A nanobody against the epsilon subunit of a Katanobacteria ATP synthase

The surface covered by the nanobody lay across several strands of the target, the ATP synthase F1 epsilon subunit from Katanobacteria. It combined exposed hydrophobic side chains with charged ones and extended into neighbouring loops. All structures and outcomes described here were computational predictions, not laboratory measurements.

Target sequence: MKSNPITDHLEVTVRSRDKNYFTGRALSISSQNAKGPFDILPMHANFITLLTSNVTIKKETGEEQIVKIEKGVLRVMSGKVDVFVESLA

Starting nanobody, numbered sequentially rather than by an antibody scheme: QVQLQESGGGLVQPGGSLRLSCAASGSTSSIFLMGWYRQAPGKQREQVATIFRSGSILYADSVKGRFTISRDNAKNTVYLQMNSLKPEDTAVYYCNAIWGRGLSDAAESWGQGTQVTVSS

Computed backbone of the complex, before any changes:
């Protein structure tokens, strides 16, 4: 028997200077960088990228939330996803 | 390709102040953000203050109103002015930078850390 890391969900925080857009569990995070669209799932390797499009959060309920952003930074570390929204203009 | 050098940590009494500095070198024009994290014994490393290239700033709720991040672009240096220090601010403080290595590729750099101890 192996201990499971957090493998059935992501722990997600999406926020800007002035607003917390989401904090909680998600099944996946989707967005785009300069190379194109990508998805983050619970077992995703550590990853840092510059976001060029909206962030879609697939919640544990199956509902999707779209956070509209111009620029931001996404960091994945051991099942935790932090999105730092730099804000619009 | 981005290197970070912290300074300014030390021992201070509750209510006191310290100013941390972090000088960046190397590919500094590629830096998108710099900032500070801290890690107390037995705790996870947590974000404290971040400043984007645009000038936007993000603070942890626990330090708002007490800590101020600022930047000197000529020296490629960010500062963390820490006022009204509390024992719970005791931690190793790490400078952090996220910088670009191409179209979509980014990397993270960390300093070696500087100890801040708040105790009587």
């Amino acid at each position: 028997m192996k201990s499971n890391p957090i493998t059935d969900h992501l722990e997600v925080t999406v926020r800007s200077r002035d607003k917390n857009y989401f904090t909680g569990r998600a099944l996946s995070i989707s967005s785009q960088n300069a190379k194109g669209p990508f998805d983050i799932l619970p077992m995703h390797a550590n990853f840092i990228t510059l976001l060029t499009s909206n962030v879609t959060i697939k919640k544990e309920t199956g509902e999707e939330q779209i956070v509209k952003i111009e620029k931001g930074v996404l960091r994945v570390m051991s099942g935790k996803v932090d999105v730092f929204v730099e804000s619009l203009a | 390709q981005v290197q970070l050098q912290e300074s300014g940590g030390g021992l201070v009494q509750p209510g006191g102040s310290l100013r941390l500095s972090c000088a960046a070198s190397g590919s500094t024009s590629s830096i998108f953000l710099m900032g500070w994290y801290r890690q107390a014994p037995g705790k996870q490393r947590e974000q404290v203050a971040t400043i984007f290239r645009s000038g936007s700033i993000l603070y942890a709720d626990s330090v708002k109103g007490r800590f101020t991040i600022s930047r000197d672009n000529a020296k490629n240096t960010v500062y963390l002015q820490m006022n009204s220090l509390k024992p719970e601010d005791t931690a190793v403080y790490y400078c952090n930078a996220i910088w670009g290595r191409g179209l979509s590729d980014a990397a993270e750099s960390w300093g070696q850390g500087t100890q801040v101890t708040v105790s009587s």

In the binder's CDR1, Phe32 rested on target Leu50 and Leu33 on target Val73. CDR2 covered target Arg15, Arg17, Phe84 and Glu86, while CDR3 reached across target Ile48 to Asn33 and Ala34. Framework Tyr37 and CDR3 Glu108 both engaged target Arg75. Each candidate was made from the template, the best design up to that point.

The first candidate carried asparagine in place of Phe52 and threonine in place of Ser56, a CDR2 change predicted to hurt binding. Phe52 had lain against target Phe84 and Glu86, whereas Ser56 only grazed Glu86. The variant could not be placed reliably. Loss of the aromatic ring was a plausible cause, although the mutations were not separated.

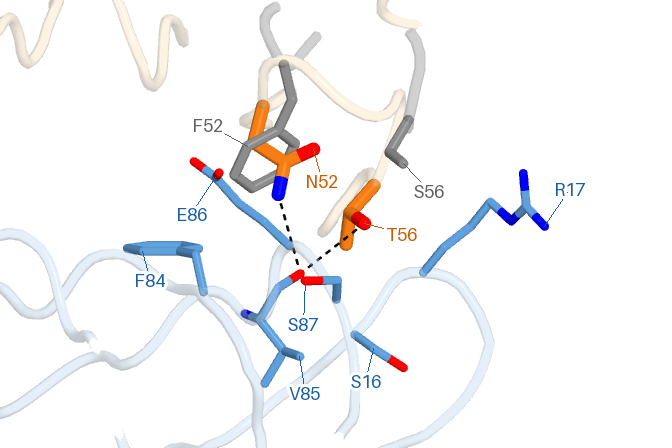
Asparagine in place of Phe52 and threonine in place of Ser56, with old side chains gray, new ones orange and target residues, including Phe84 and Glu86, blue. Only one of the repeated predictions is pictured each time, with dashes for its possible hydrogen bonds; only those that persist from model to model count as bonds in the text.

The variant with arginine in place of Ser56 was expected to bind less tightly than the template. Serine's slight contact with target Glu86 might have suggested room for a salt bridge, but no dependable complex emerged, and so marginal a contact did not explain the loss.

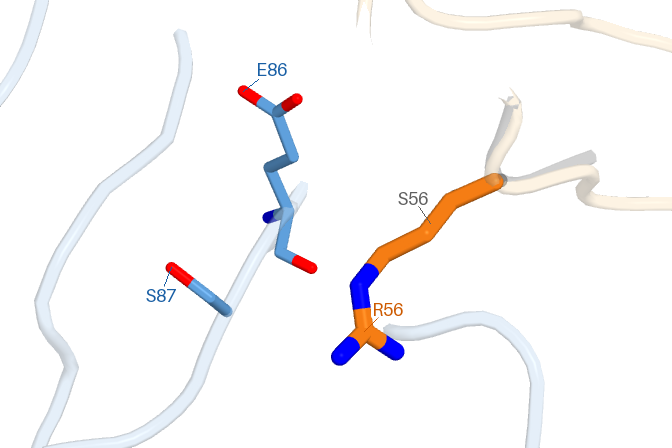
Arginine in place of Ser56, beside target Glu86 and Ser87.

Valine in place of Ile57, with tyrosine in place of Leu58, left the modelled binding weaker. Within CDR2, Ile57 had only brushed target Arg17, but Leu58 had nestled among target Arg15, Arg17 and Phe84. The variant's position was uncertain, and suspicion fell on replacing the more engaged leucine.

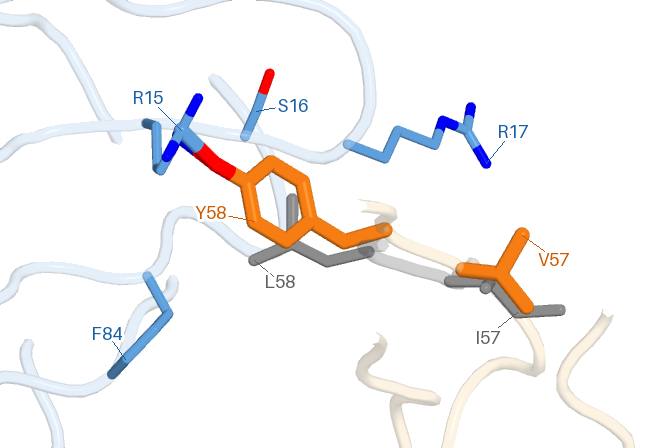
Valine in place of Ile57 and tyrosine in place of Leu58, near target Arg15, Arg17 and Phe84.

For glutamate in place of Ser104, in CDR3, the prediction was essentially no change. Serine had touched target Asn33 and Ala34 and made a backbone hydrogen bond to target Thr49. Glutamate merely skimmed target Lys35, while binder Leu103 left target Ala34 and binder Ala106 left target Leu50. Attraction to the lysine may have offset these losses. The template was retained.

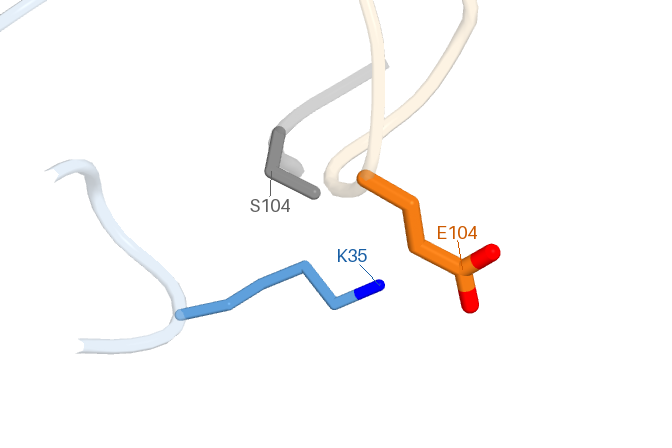
Glutamate in place of Ser104 near target Lys35, with the old binder laid onto the new pose.

Lysine in place of Ile98 was predicted to impair binding. This CDR3 isoleucine had bridged target Ile48 and Val73, and the variant found no convincing fit. Burying a charge between hydrophobic side chains presumably cost it water of hydration with little in return.

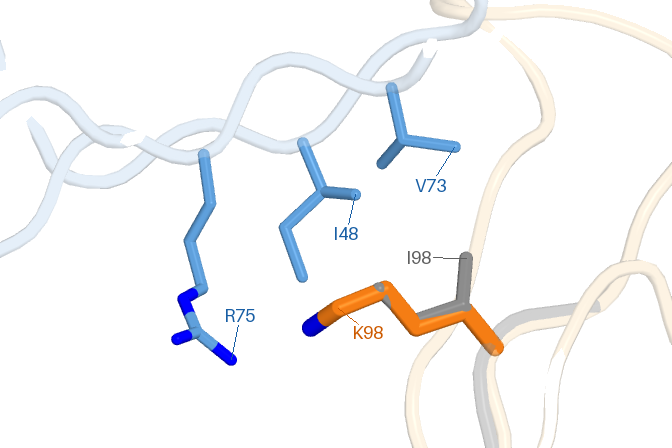
Lysine in place of Ile98, laid onto the earlier design's pose beside target Ile48, Val73 and Arg75.

A candidate with tyrosine in place of Leu58 and valine in place of Ser104 was expected to hold the target less tightly than the template. It altered both the CDR2 contact around target Phe84 and the CDR3 contact at target Asn33 and Ala34. With no trustworthy structure, the valine's share remained unknown.

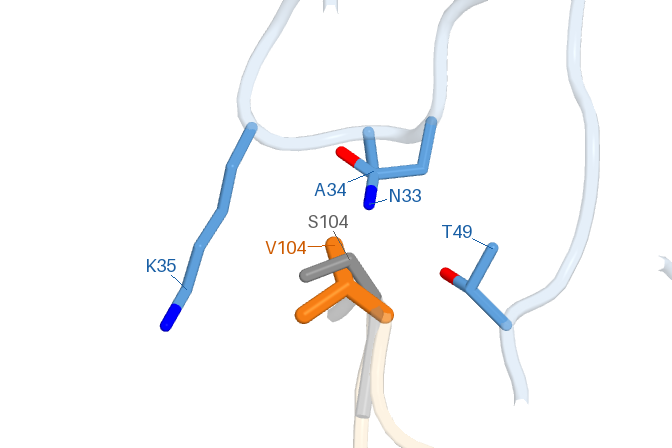
Valine in place of Ser104, with target Asn33, Ala34 and Thr49.

On its own, tyrosine in place of Leu58 also weakened the computed binding, so it needed no accompanying mutation to do harm. No settled arrangement resulted. The space that leucine had filled among target Arg15, Arg17 and Phe84 was perhaps too confined for a rigid phenol ring.

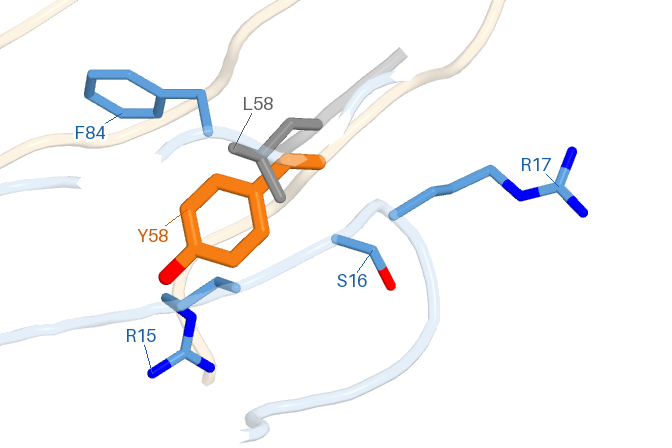
Tyrosine in place of Leu58, among target Arg15, Ser16, Arg17 and Phe84.

The forecast for valine in place of Leu58 was poorer binding, again without a reliable placement. Valine remained hydrophobic but was a carbon shorter, and may have failed to reach target Phe84 and the arginine stems as leucine had.

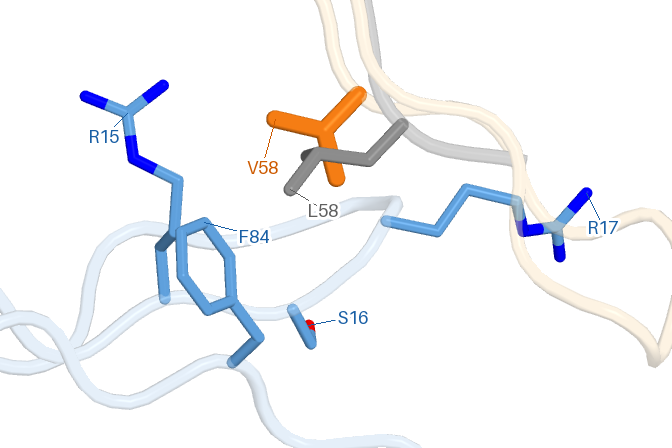
Valine in place of Leu58, facing target Arg15, Arg17 and Phe84.

Asparagine in place of Phe52, paired with methionine in place of Ala106, hurt predicted binding. The ring against target Phe84 was removed, and a long side chain entered CDR3 where alanine had met target Ile48 and Leu50. Either lost packing or crowding could have accounted for the poorly defined complex.

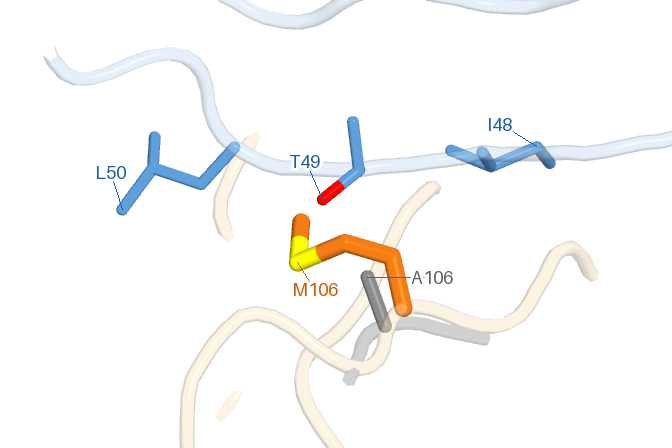
Methionine in place of Ala106, alongside target Ile48, Thr49 and Leu50.

The variant with tyrosine in place of Phe32 was expected to bind more tightly than the template. The CDR1 ring stayed on target Leu50, reached target Val73 and hydrogen-bonded to target Glu86, although binder Ala106 lost touch with Leu50. The hydroxyl apparently added a polar partner while preserving aromatic packing. This candidate became the template.

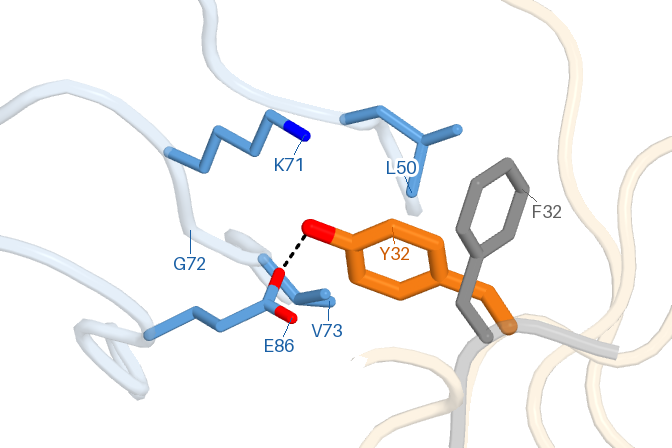
Tyrosine in place of Phe32, with target Leu50, Val73 and Glu86.

Arginine in place of Phe52 left the modelled binding far weaker. Although arginine could in principle pair with target Glu86, no credible complex formed. The result suggested that charge was a poor substitute for the nonpolar ring against target Phe84.

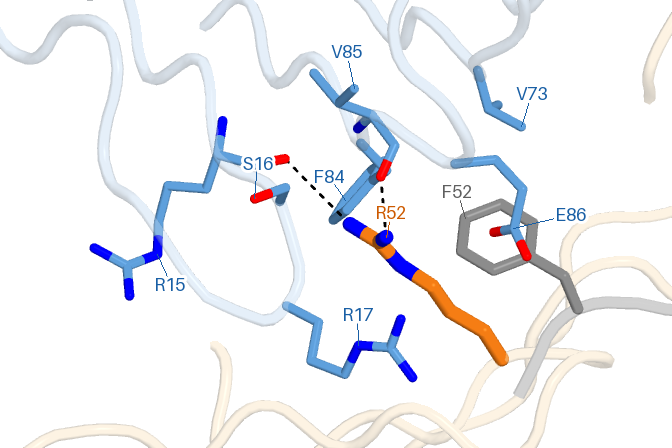
Arginine in place of Phe52, near target Phe84, Val85 and Glu86.

For phenylalanine in place of Leu58, the prediction was much worse binding. In this template leucine contacted target Arg15, Ser16, Arg17 and Phe84, whereas the variant had no secure position. Since phenylalanine lacks a hydroxyl, ring bulk seemed the likelier problem with tyrosine too.

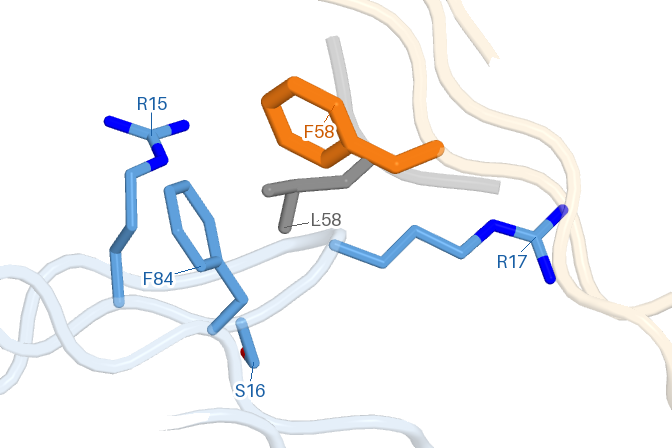
Phenylalanine in place of Leu58, beside target Arg15, Arg17 and Phe84.

Isoleucine in place of Leu58 was predicted to help binding and was carried forward. It kept the contacts with target Arg15, Ser16 and Phe84 but gave up Arg17, so the contacts alone did not explain the gain. The site seemed to prefer leucine's volume, with isoleucine's branching perhaps fitting better.

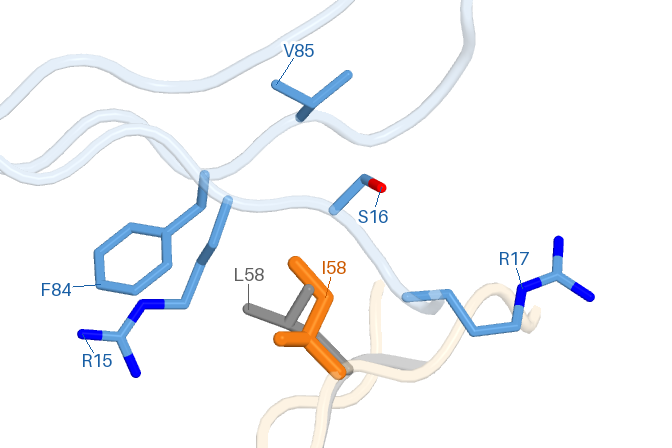
Isoleucine in place of Leu58, among target Arg15, Ser16, Arg17 and Phe84.

With aspartate in place of both Ile57 and Leu103, the binder was expected to grip more tightly than the template. Asp57 turned a glancing contact with target Arg17 into a salt bridge, and the backbone of binder Gly55 gained a hydrogen bond to that arginine. In CDR3, Asp103 surrendered leucine's packing on target Ala34 and only grazed target Lys35. Hydrogen bonds were lost from binder Tyr37 to target Arg75, and from binder Ser56 and Lys64 to the target backbone at Glu86 and Arg17, respectively. The new charge pair may have outweighed these losses, but neither mutation was tested alone. Both were kept.

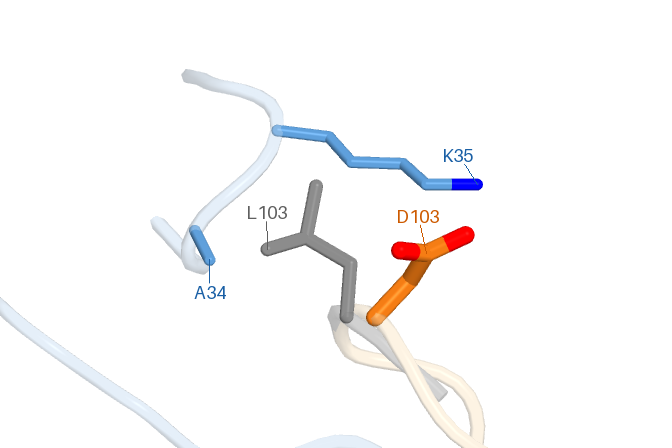
Aspartate in place of Leu103, near target Ala34 and Lys35.

Asparagine in place of Phe52, together with tryptophan in place of Asp57, left the computed binding far weaker. The pair removed the ring lying along target Phe84, Val85 and Glu86 as well as the charge paired with target Arg17. The complex became indeterminate, and either loss could have contributed.

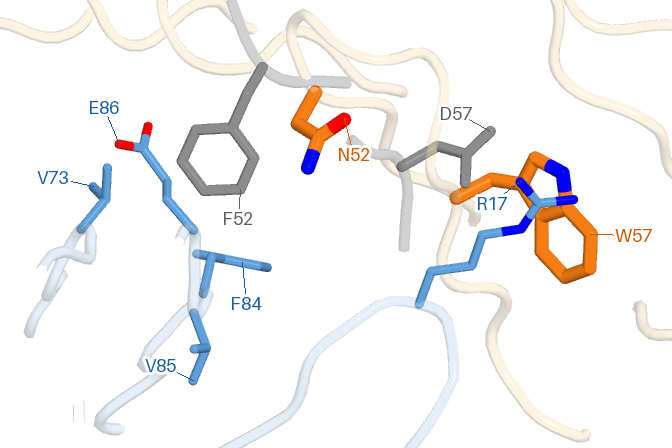
Asparagine in place of Phe52 and tryptophan in place of Asp57, with target Arg17, Phe84 and Glu86.

The forecast for leucine in place of Arg101 and serine in place of Ala107 was better binding, and both entered the template. Before and after, position 101 had no lasting target contact and position 107 scarcely met target Ile48. Elsewhere in CDR3, however, Ser104 gained a backbone-to-backbone hydrogen bond with target Leu50, and Asp105 a salt bridge with target Lys35. One or both mutations may have acted indirectly, by reshaping the loop.

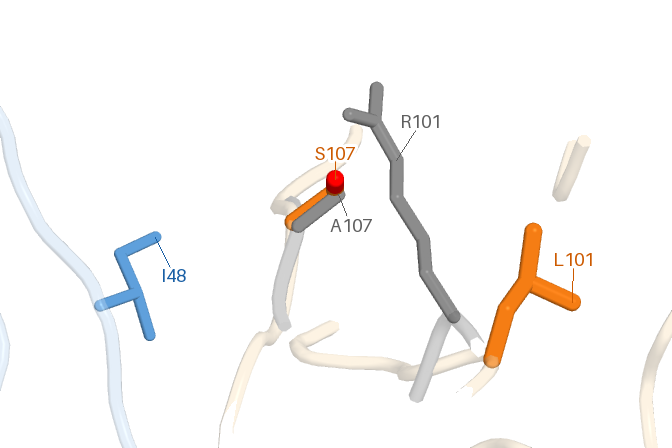
Leucine in place of Arg101 and serine in place of Ala107, with target Ile48.

Aspartate in place of Tyr32 was predicted to hurt binding. Tyrosine, by then resting only on target Leu50, gave way to a short, charged residue with no stable contact. Binder Leu101 gained contact with target Thr49, Leu50 and Val73, but binder Ile98 lost Val73, and binder Ser104 lost target Asn33 and its backbone bond with Leu50. Removing the ring apparently let CDR3 rearrange less favorably.

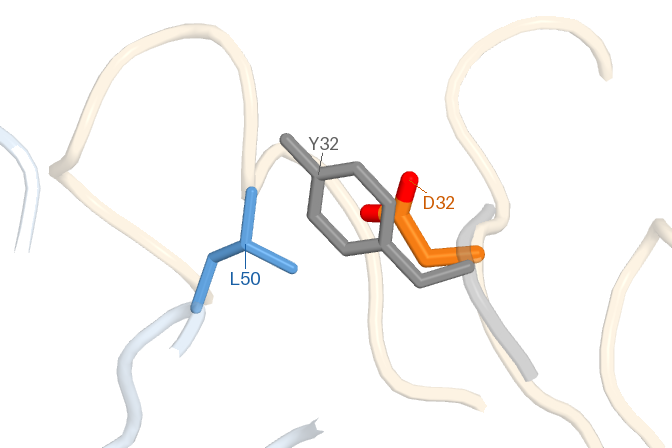
Aspartate in place of Tyr32, beside target Leu50.

The best design overall carried Tyr32, Asp57, Ile58, Leu101, Asp103 and Ser107. Its interface was confidently modelled, and it was predicted to bind far better than the starting nanobody.

Final sequence: QVQLQESGGGLVQPGGSLRLSCAASGSTSSIYLMGWYRQAPGKQREQVATIFRSGSDIYADSVKGRFTISRDNAKNTVYLQMNSLKPEDTAVYYCNAIWGLGDSDASESWGQGTQVTVSS

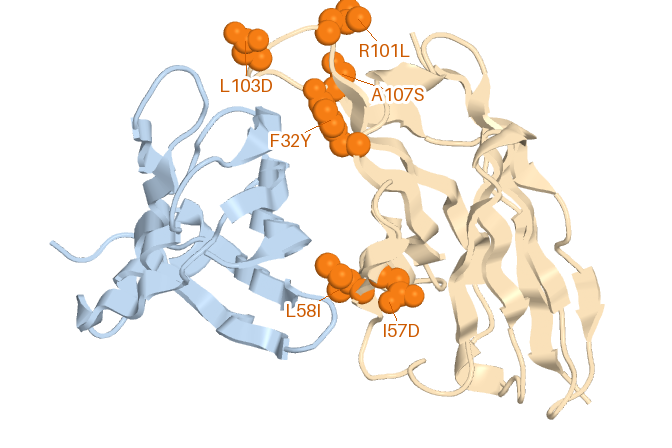
The whole final complex, with the target pale blue, the binder pale orange and side chains differing from the start as orange spheres.

Taken together, the predictions favored a binder that covered the target's hydrophobic strands with closely matched side chains: phenylalanine at 52 and isoleucine at 58 around target Phe84, isoleucine at 98 between target Ile48 and Val73, and an aromatic ring at 32, preferably tyrosine, on target Leu50. Around this core, the favored design met positive target residues with acidic ones, pairing binder Asp57, Asp61, Asp105 and Glu108 with target Arg17, Arg15, Lys35 and Arg75, respectively, although no pair was tested in isolation. Its CDR3 also made backbone hydrogen bonds from Ser104 and Ala106 along the target strand from Ile48 to Leu50.

The predictions disfavored charge at the binder's packing positions, whether aspartate at 32, arginine at 52 or lysine at 98, as well as arginine at 56 and every combination containing asparagine at 52. At position 58, hydrophobicity alone was insufficient: they favored an aliphatic side chain of leucine's size over either the smaller valine or an aromatic ring.